# Redesigning a minibinder against a plasmid stabilization protein

Our starting design was a helical minibinder of 91 residues, modelled against a plasmid stabilization protein from Elstera cyanobacteriorum, or possibly one domain of it.

Target sequence: MGLAHRLLIRPVAETDLATLGDYLAARYGETVALGALSKIEHVAALITETPQLGRSLDEILQGIRCFPCGPSLIFYQVTDTAVDIVRVLDARRDWIKLLLSAL

Starting design: NMSKKEKKKEEKEVIKELKKIFRKNIKKDPKDILNLFIEYLKKRGTKLALKFAKFLEKHPDVFIDQIEYAKRDKDPDKAIESLVKGFFENQ

This is the structural model for those sequences.
Amino acid sequence: MGLAHRLLIRPVAETDLATLGDYLAARYGETVALGALSKIEHVAALITETPQLGRSLDEILQGIRCFPCGPSLIFYQVTDTAVDIVRVLDARRDWIKLLLSAL
Amino acid sequence: NMSKKEKKKEEKEVIKELKKIFRKNIKKDPKDILNLFIEYLKKRGTKLALKFAKFLEKHPDVFIDQIEYAKRDKDPDKAIESLVKGFFENQ
């Protein structure tokens, strides 16, 4: 009854996922790549059901939340109607710079 | 059937205690920390604590990753707060 949020994925985040999938498939094979992408899909669904699970990063960008998935960080925003996946980035990268450049 | 005031009090107590468990055990394997959270919630035994324990048990790989990342966070307490608040706000 209280499922008010849709899951939206920004074009740049779709590119992040495709790049991750291509990298993993080339390096570790398609089974590993699909497994990683499936885990991200599962976490995104959980975030959509429970949008407040991710840590707030308001100090960096108002309204941004972050949730880890394996070596990746899922960055998202929450509106009244949607959870909007902004980026999916490796936790070891300079993701603050990348996050701000994509917005 | 808990009032909104009683639910908020329960949430604050769970946040307080999970932060303590996390800080005391920060050097342990994230899986062990998650198990300590679940053990505390089961011992606490309130309806919401037991539901939260089941929530954590349903998605162990997800919450192991969250705990692992929280250990490296500049403000790890915020990650623990978000986990508890996220669950309780959906109740």

The binder leaned mainly on its fourth and fifth helices. The fourth lay across the target's strands at Phe67, Pro68 and Leu73, while the fifth followed a target loop from Thr50 to Arg55. The end of the third helix rested against Leu46, in a target helix.

Every structure and outcome here was computed, so effects on binding are plausible guesses from a model and were never measured. A script chose the mutations, all in the binder, and each candidate was compared with its parent, the best design up to that point.

## 1. Y69F and N90K

We began with Tyr69, which lay in the fourth helix against target Pro68 and Leu73, and Asn90, which hydrogen-bonded to target Thr50 and the Glu49 backbone from the fifth. Together, Y69F and N90K were predicted to stabilize the complex, and this candidate became the parent.

Phe69 kept tyrosine's contacts and added target Cys66, while Lys90 gave up the hydrogen bonds and simply rested on Thr50. Dropping the hydroxyl may have suited this nonpolar patch, but either mutation could have supplied the gain.

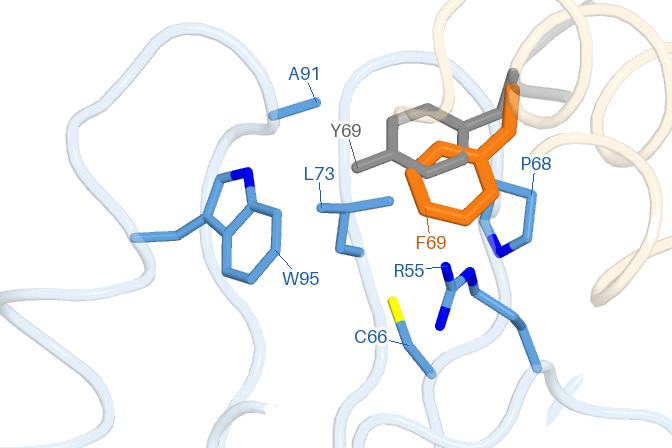
Y69F near target Cys66, Pro68 and Leu73, with the old side chain gray, the new one orange and target residues blue. Only one of the repeated predictions is pictured each time, with dashes for its possible hydrogen bonds; the text goes by what most predictions agree on, which may be fewer bonds.

## 2. D65L and K90E

Asp65, in the fourth helix, made a salt bridge with target Lys39 and a hydrogen bond to the Gly70 backbone. Lys90 touched target Thr50. The D65L and K90E variant was dropped, with far worse predicted binding.

The model could not place it reliably. Leucine can make neither of aspartate's polar bonds, though reversing the charge at 90 may also have hurt.

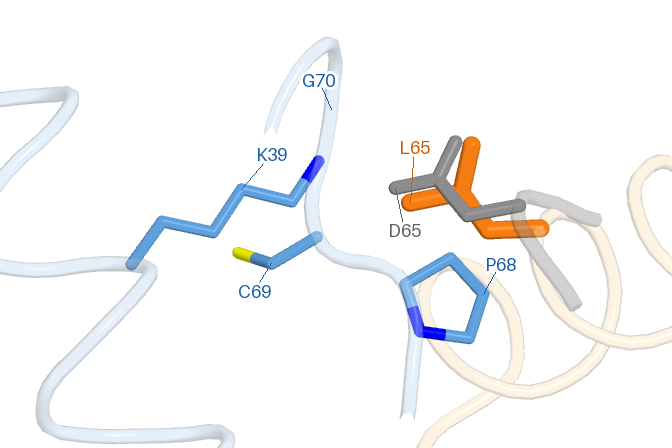
D65L beside target Lys39 and Gly70.

## 3. F55V and D73W

Phe55, in the third helix, covered target Leu46 and Leu53, and the loop residue Asp73 paired with target Arg55. Against the parent, F55V with D73W came out far worse in the prediction.

No trustworthy pose emerged. Valine offers less hydrophobic surface and tryptophan has no negative charge, so both were suspects.

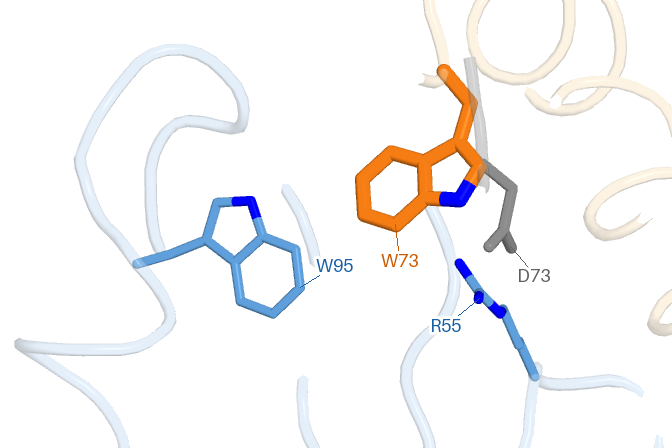
D73W near target Arg55 and Trp95.

## 4. D61E and K78T

Asp61, in the fourth helix, only grazed target Lys39, while Lys78, in the fifth, lay along target Arg55. D61E and K78T were predicted to destabilize the complex.

Both new residues kept the same contacts, which left the loss unexplained. Perhaps short, branched threonine fitted less well than flexible lysine.

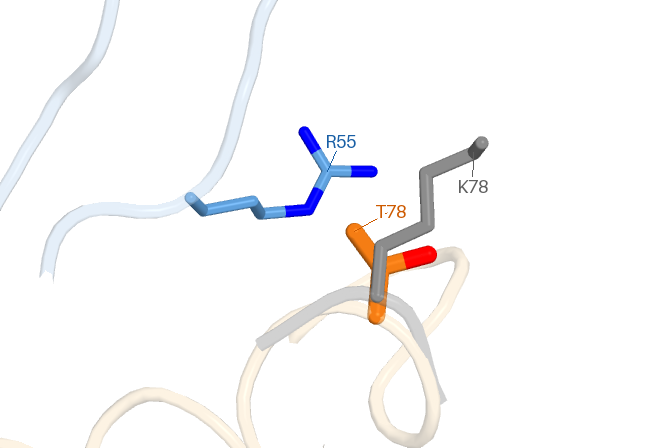
K78T next to target Arg55.

## 5. V62M

In the parent, Val62 of the fourth helix sat against target Phe67. The V62M variant brought no real gain or loss in predicted binding, so valine stayed.

Methionine reached further, adding target His42, Val43 and Leu46. Extra contact was not enough, possibly because pinning down a flexible side chain has its own cost.

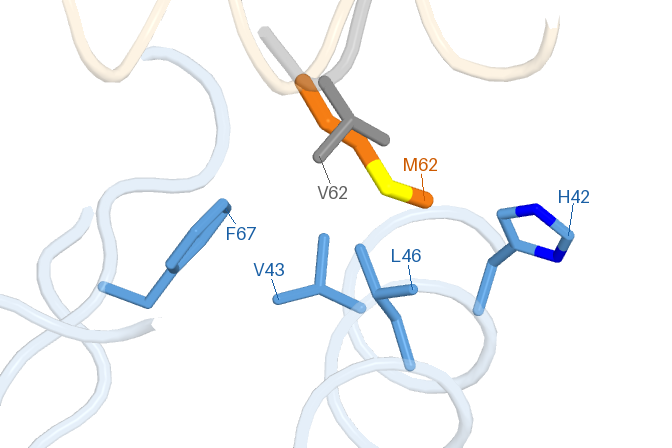
V62M among target His42, Val43, Leu46 and Phe67.

## 6. L18F and F69Y

Leu18, in the first helix, had no lasting contact with the target, whereas Phe69 touched target Cys66, Pro68 and Leu73. L18F with F69Y was computed to be about equivalent to the parent, which we kept.

Phe18 stayed off the interface, and Tyr69 lost only Cys66. Either ring seemed acceptable, hinting that the earlier gain owed something to Lys90, although L18F clouded the comparison.

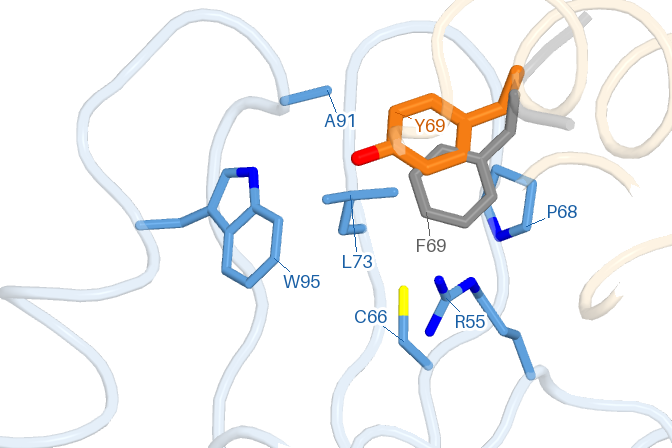
F69Y near target Cys66, Pro68 and Leu73.

## 7. F69M and F87Y

This candidate changed the same ring on the target's strands, along with Phe87, which skimmed target Thr50 and Leu53 from the fifth helix. F69M and F87Y were predicted to destabilize the complex severely.

Met69 held only Pro68, Tyr87 remained peripheral, and binder Ser82 lost its hydrogen bond to the target's Gly54 backbone. A flat ring probably spanned this patch better than a thin chain.

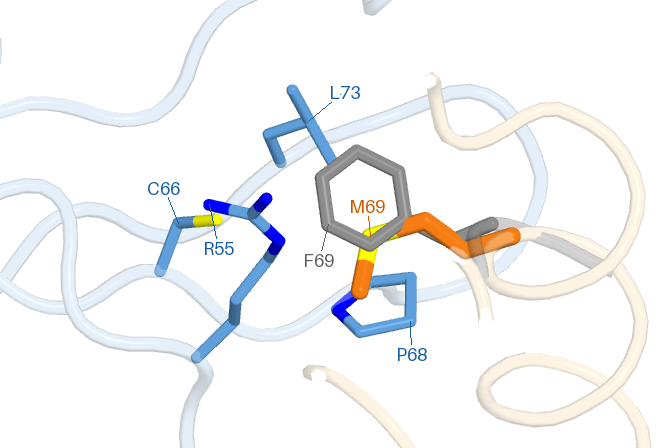
F69M with target Cys66, Pro68 and Leu73.

## 8. S82L and E89R

In the fifth helix, Ser82 hydrogen-bonded to the target's Gly54 backbone, and Glu89 brushed target Gln52. We dropped the S82L and E89R variant, whose predicted binding was far weaker.

Its position on the target was uncertain. Leucine removed a hydroxyl and added bulk close to the target backbone, a plausible cause that we could not separate from the charge reversal.

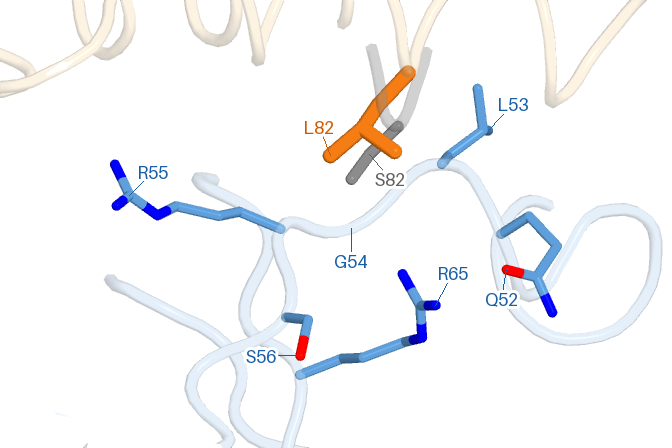
S82L beside the target loop from Gln52 to Ser56.

## 9. D65Q and F87I

Here were Asp65 again, bonded to target Lys39 and Gly70, and Phe87, at the fringe of target Thr50 and Leu53. Relative to the parent, D65Q with F87I was predicted to be far worse.

The model settled on no convincing arrangement. Glutamine is polar but neutral, so the missing charge may have mattered, as with leucine. Ile87 could also have disturbed the binder's own packing.

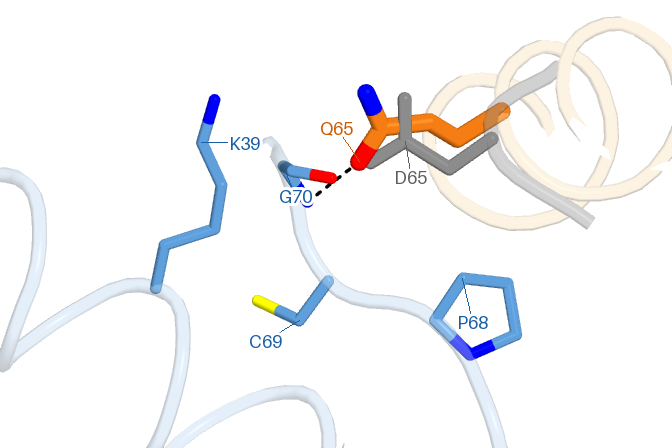
D65Q near target Lys39 and Gly70.

## 10. D73N and E89P

Asp73 formed its salt bridge with target Arg55, and Glu89 lightly touched target Gln52. The predicted outcome of D73N and E89P was a much less stable complex.

There was no dependable pose to inspect. Asparagine keeps aspartate's shape without its charge, and proline tends to break helices, so either could have been responsible.

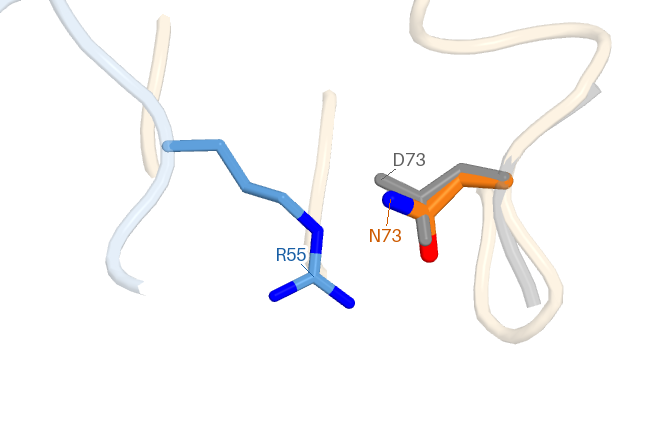
D73N near target Arg55, with the variant laid onto the parent's pose.

## 11. S82I and K90Y

Ser82 held the target's Gly54 backbone, and Lys90 rested on target Thr50. The S82I and K90Y variant was discarded, as it was expected to bind far worse.

Its placement was unresolved. Like leucine, isoleucine put a greasy group where a hydroxyl had bonded, though Tyr90 may have contributed.

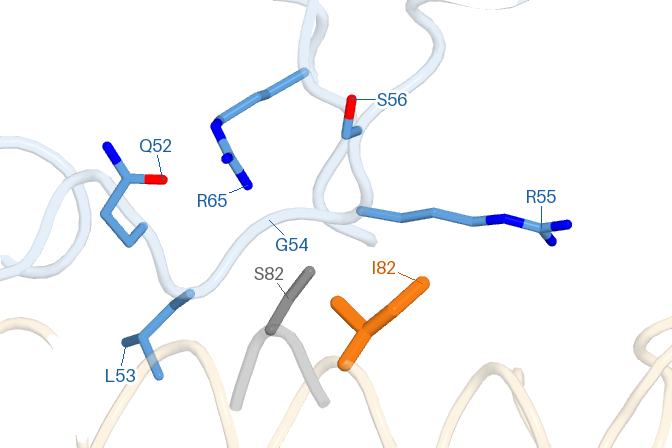
S82I against target Leu53, Gly54 and Arg55.

## 12. F55W and D75Y

Phe55 lay on target Leu46 and Leu53, while Asp75, in the loop before the fifth helix, just reached target Arg55. F55W with D75Y was predicted to be better than the parent and replaced it.

Trp55 touched Leu46, Thr50 and Leu53 only lightly. Tyr75 settled against target Glu59, and binder Glu89 gained a hydrogen bond to the target's Gln52 backbone. Removing an acid near Glu59 may have helped, but neither mutation was tested alone.

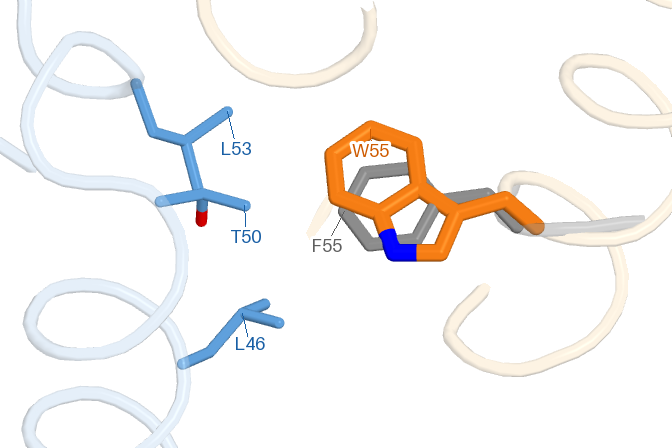
F55W near target Leu46, Thr50 and Leu53.

## 13. F63I and L83F

Phe63, in the fourth helix, grazed target Leu46 and Leu53, and Leu83, in the fifth, grazed Leu53. F63I and L83F were predicted to weaken the complex greatly.

Ile63 lost touch with the target, and binder Glu89 lost its new bond. Yet Phe83 met Leu53, and binder Trp55 and Val62 packed more closely on the target. The mutations may have disturbed how the binder's helices supported one another.

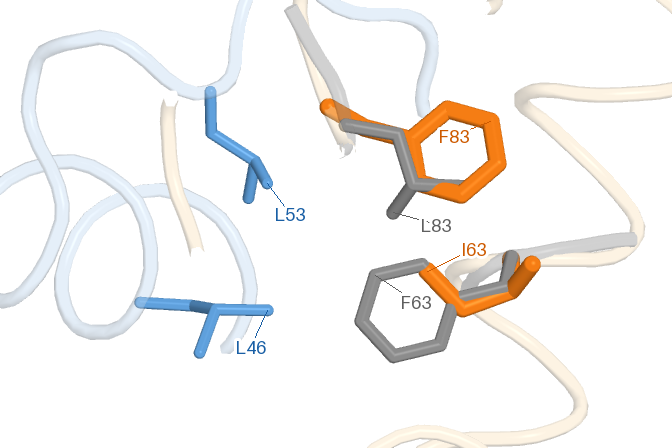
L83F and F63I near target Leu46 and Leu53.

## 14. Q66V and S82A

Gln66, in the fourth helix, hydrogen-bonded to the target's Leu53 backbone and lay against Phe67. Ser82 bonded to target Gly54 and touched Arg55. The Q66V and S82A variant was dropped for far poorer predicted binding.

Val66 touched Phe67 and Pro68, and Ala82 kept Arg55, but both backbone bonds vanished, as did binder Glu89's. Binder Lys90 gained one to target Glu49, apparently too little to compensate. Large or small, every replacement for Ser82 had lacked its hydroxyl.

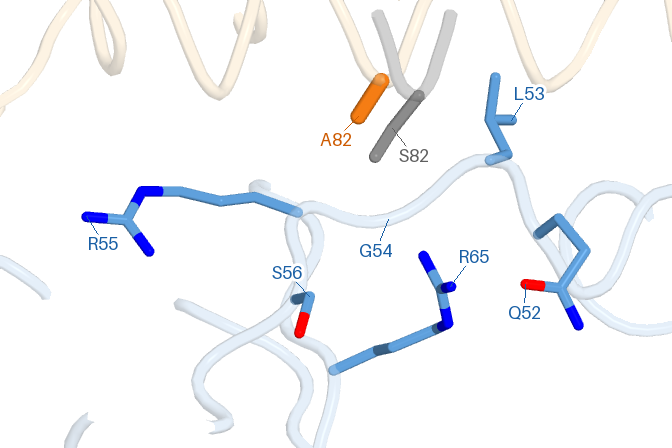
S82A beside target Gly54 and Arg55.

## 15. K78W

In this parent, Lys78 lay along target Arg55, despite their like charges, and formed a salt bridge with target Glu59. Compared with the parent, K78W alone was predicted to be far worse.

Tryptophan kept Arg55 but lost the bridge, and binder Glu89 lost its backbone bond. New packing by binder His59 and Val62 on target Leu46 did not make up for this. Lysine's reach and charge, both absent in threonine too, probably suited the site.

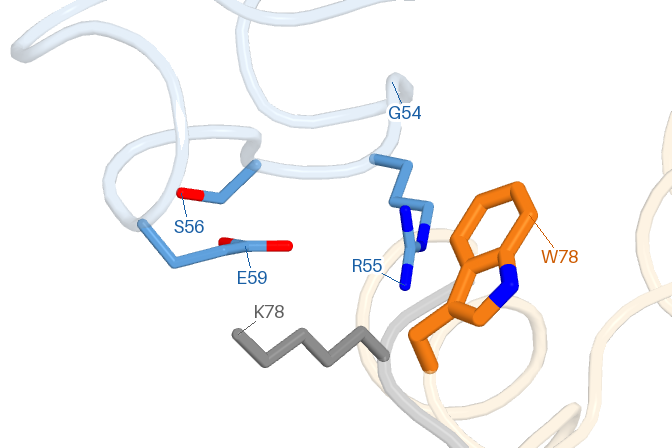
K78W near target Arg55 and Glu59.

## 16. F63I and K90V

Phe63 skimmed the target's Leu46 and Leu53, and Lys90 touched its Thr50. F63I with K90V was predicted to destabilize the complex sharply.

Val90 kept Thr50, binder Trp55 pressed closer to both leucines, and binder Glu89 shifted its bond from the backbone of target Gln52 to the side chain. Ile63 again lost contact, making it the common suspect in both candidates that carried it.

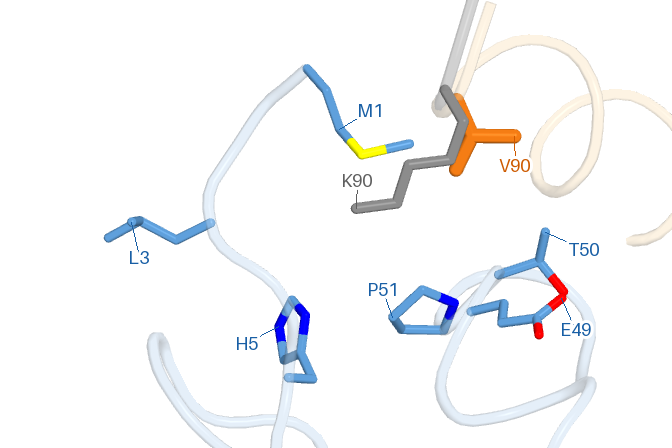
K90V near target Glu49, Thr50 and Pro51.

## 17. D73G and K85L

Asp73 paired with target Arg55, and Lys85, in the fifth helix, brushed target Gln52. The D73G and K85L variant was set aside, with much weaker predicted binding.

Leu85 remained marginal, while Gly73 made no lasting contact. Although binder Lys78 no longer crowded Arg55's charge, losing the salt bridge probably cost more, consistent with the tryptophan and asparagine candidates.

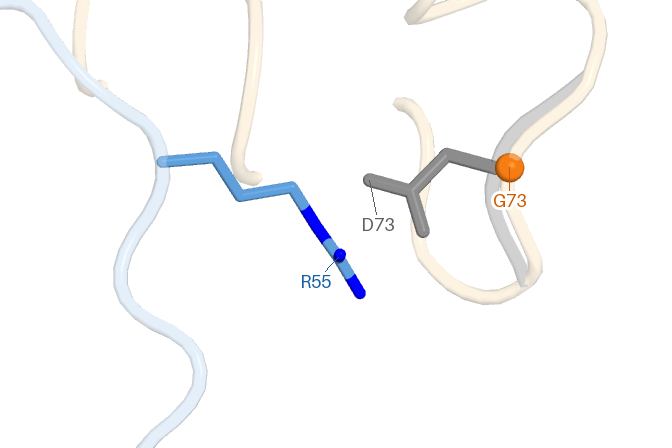
D73G next to target Arg55.

## 18. A79S

Ala79, in the fifth helix, had only a glancing contact with target Arg55. A79S was computed to be better than the parent and was carried forward.

Serine touched Arg55 just as lightly, but binder Ser82 moved its hydrogen bond from the backbone of target Gly54 to that of Leu53. The helix may have reseated a little, though the contacts gave no clear explanation.

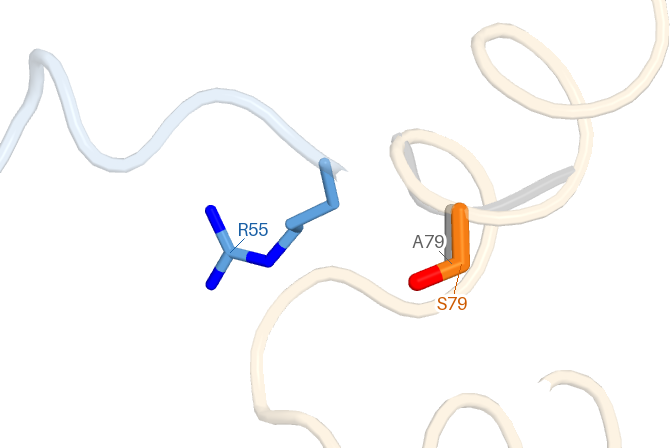
A79S near target Arg55.

## 19. F69N and E89I

Phe69 covered target Pro68 and Leu73. Glu89 now rested on target Thr50 and Gln52, hydrogen-bonding to both the backbone and side chain of Gln52. F69N and E89I were predicted to leave the complex far less stable, so the parent stayed.

Asn69, like methionine, held only Pro68. Ile89 touched Gln52 without bonding, and binder Ser82 lost its backbone bond. Losing the ring and the polar links probably outweighed new packing by binder Trp55 on Thr50.

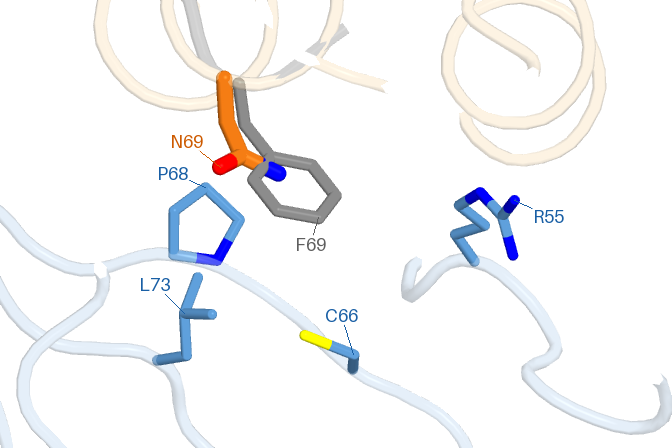
F69N beside target Pro68 and Leu73.

## What this target wanted

The best design came from candidate 18 and carried F55W, Y69F, D75Y, A79S and N90K. It was predicted to bind far better than the start, with a confidently modelled interface.

Final design: NMSKKEKKKEEKEVIKELKKIFRKNIKKDPKDILNLFIEYLKKRGTKLALKFAKWLEKHPDVFIDQIEFAKRDKYPDKSIESLVKGFFEKQ

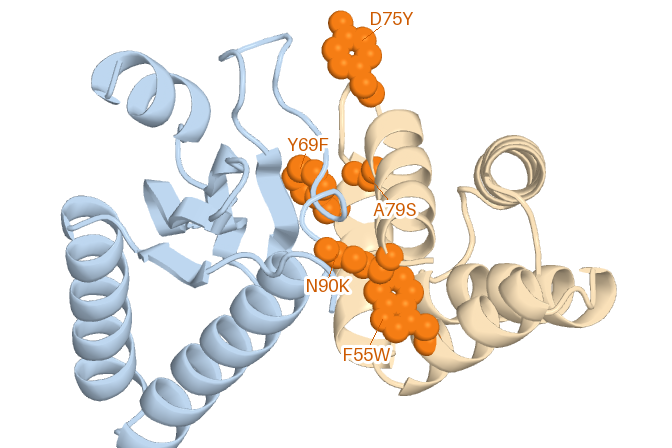
The whole final complex, with the target pale blue, the binder pale orange and side chains that differ from the start as orange spheres.

The predictions favored a hydrophobic center held by polar anchors. At the center, they favored an aromatic ring at binder position 69 over target Pro68 and Leu73, Phe63 by target Leu53, and valine or methionine at 62 against target Phe67. Around it, they favored complementary charges: binder Asp65 with target Lys39, binder Asp73 with target Arg55, and binder Lys78 with target Glu59. Binder Gln66, Ser82 and Glu89 hydrogen-bonded to the backbone of the target's loop, while Trp55, Tyr75, Ser79 and Lys90 came with the predicted gains.

The predictions argued against neutralizing those charges, giving up the rings at 63 and 69, or trading backbone hydrogen bonds for nonpolar contact. Most of that evidence came from paired mutations, and only A79S, V62M and K78W were tested alone.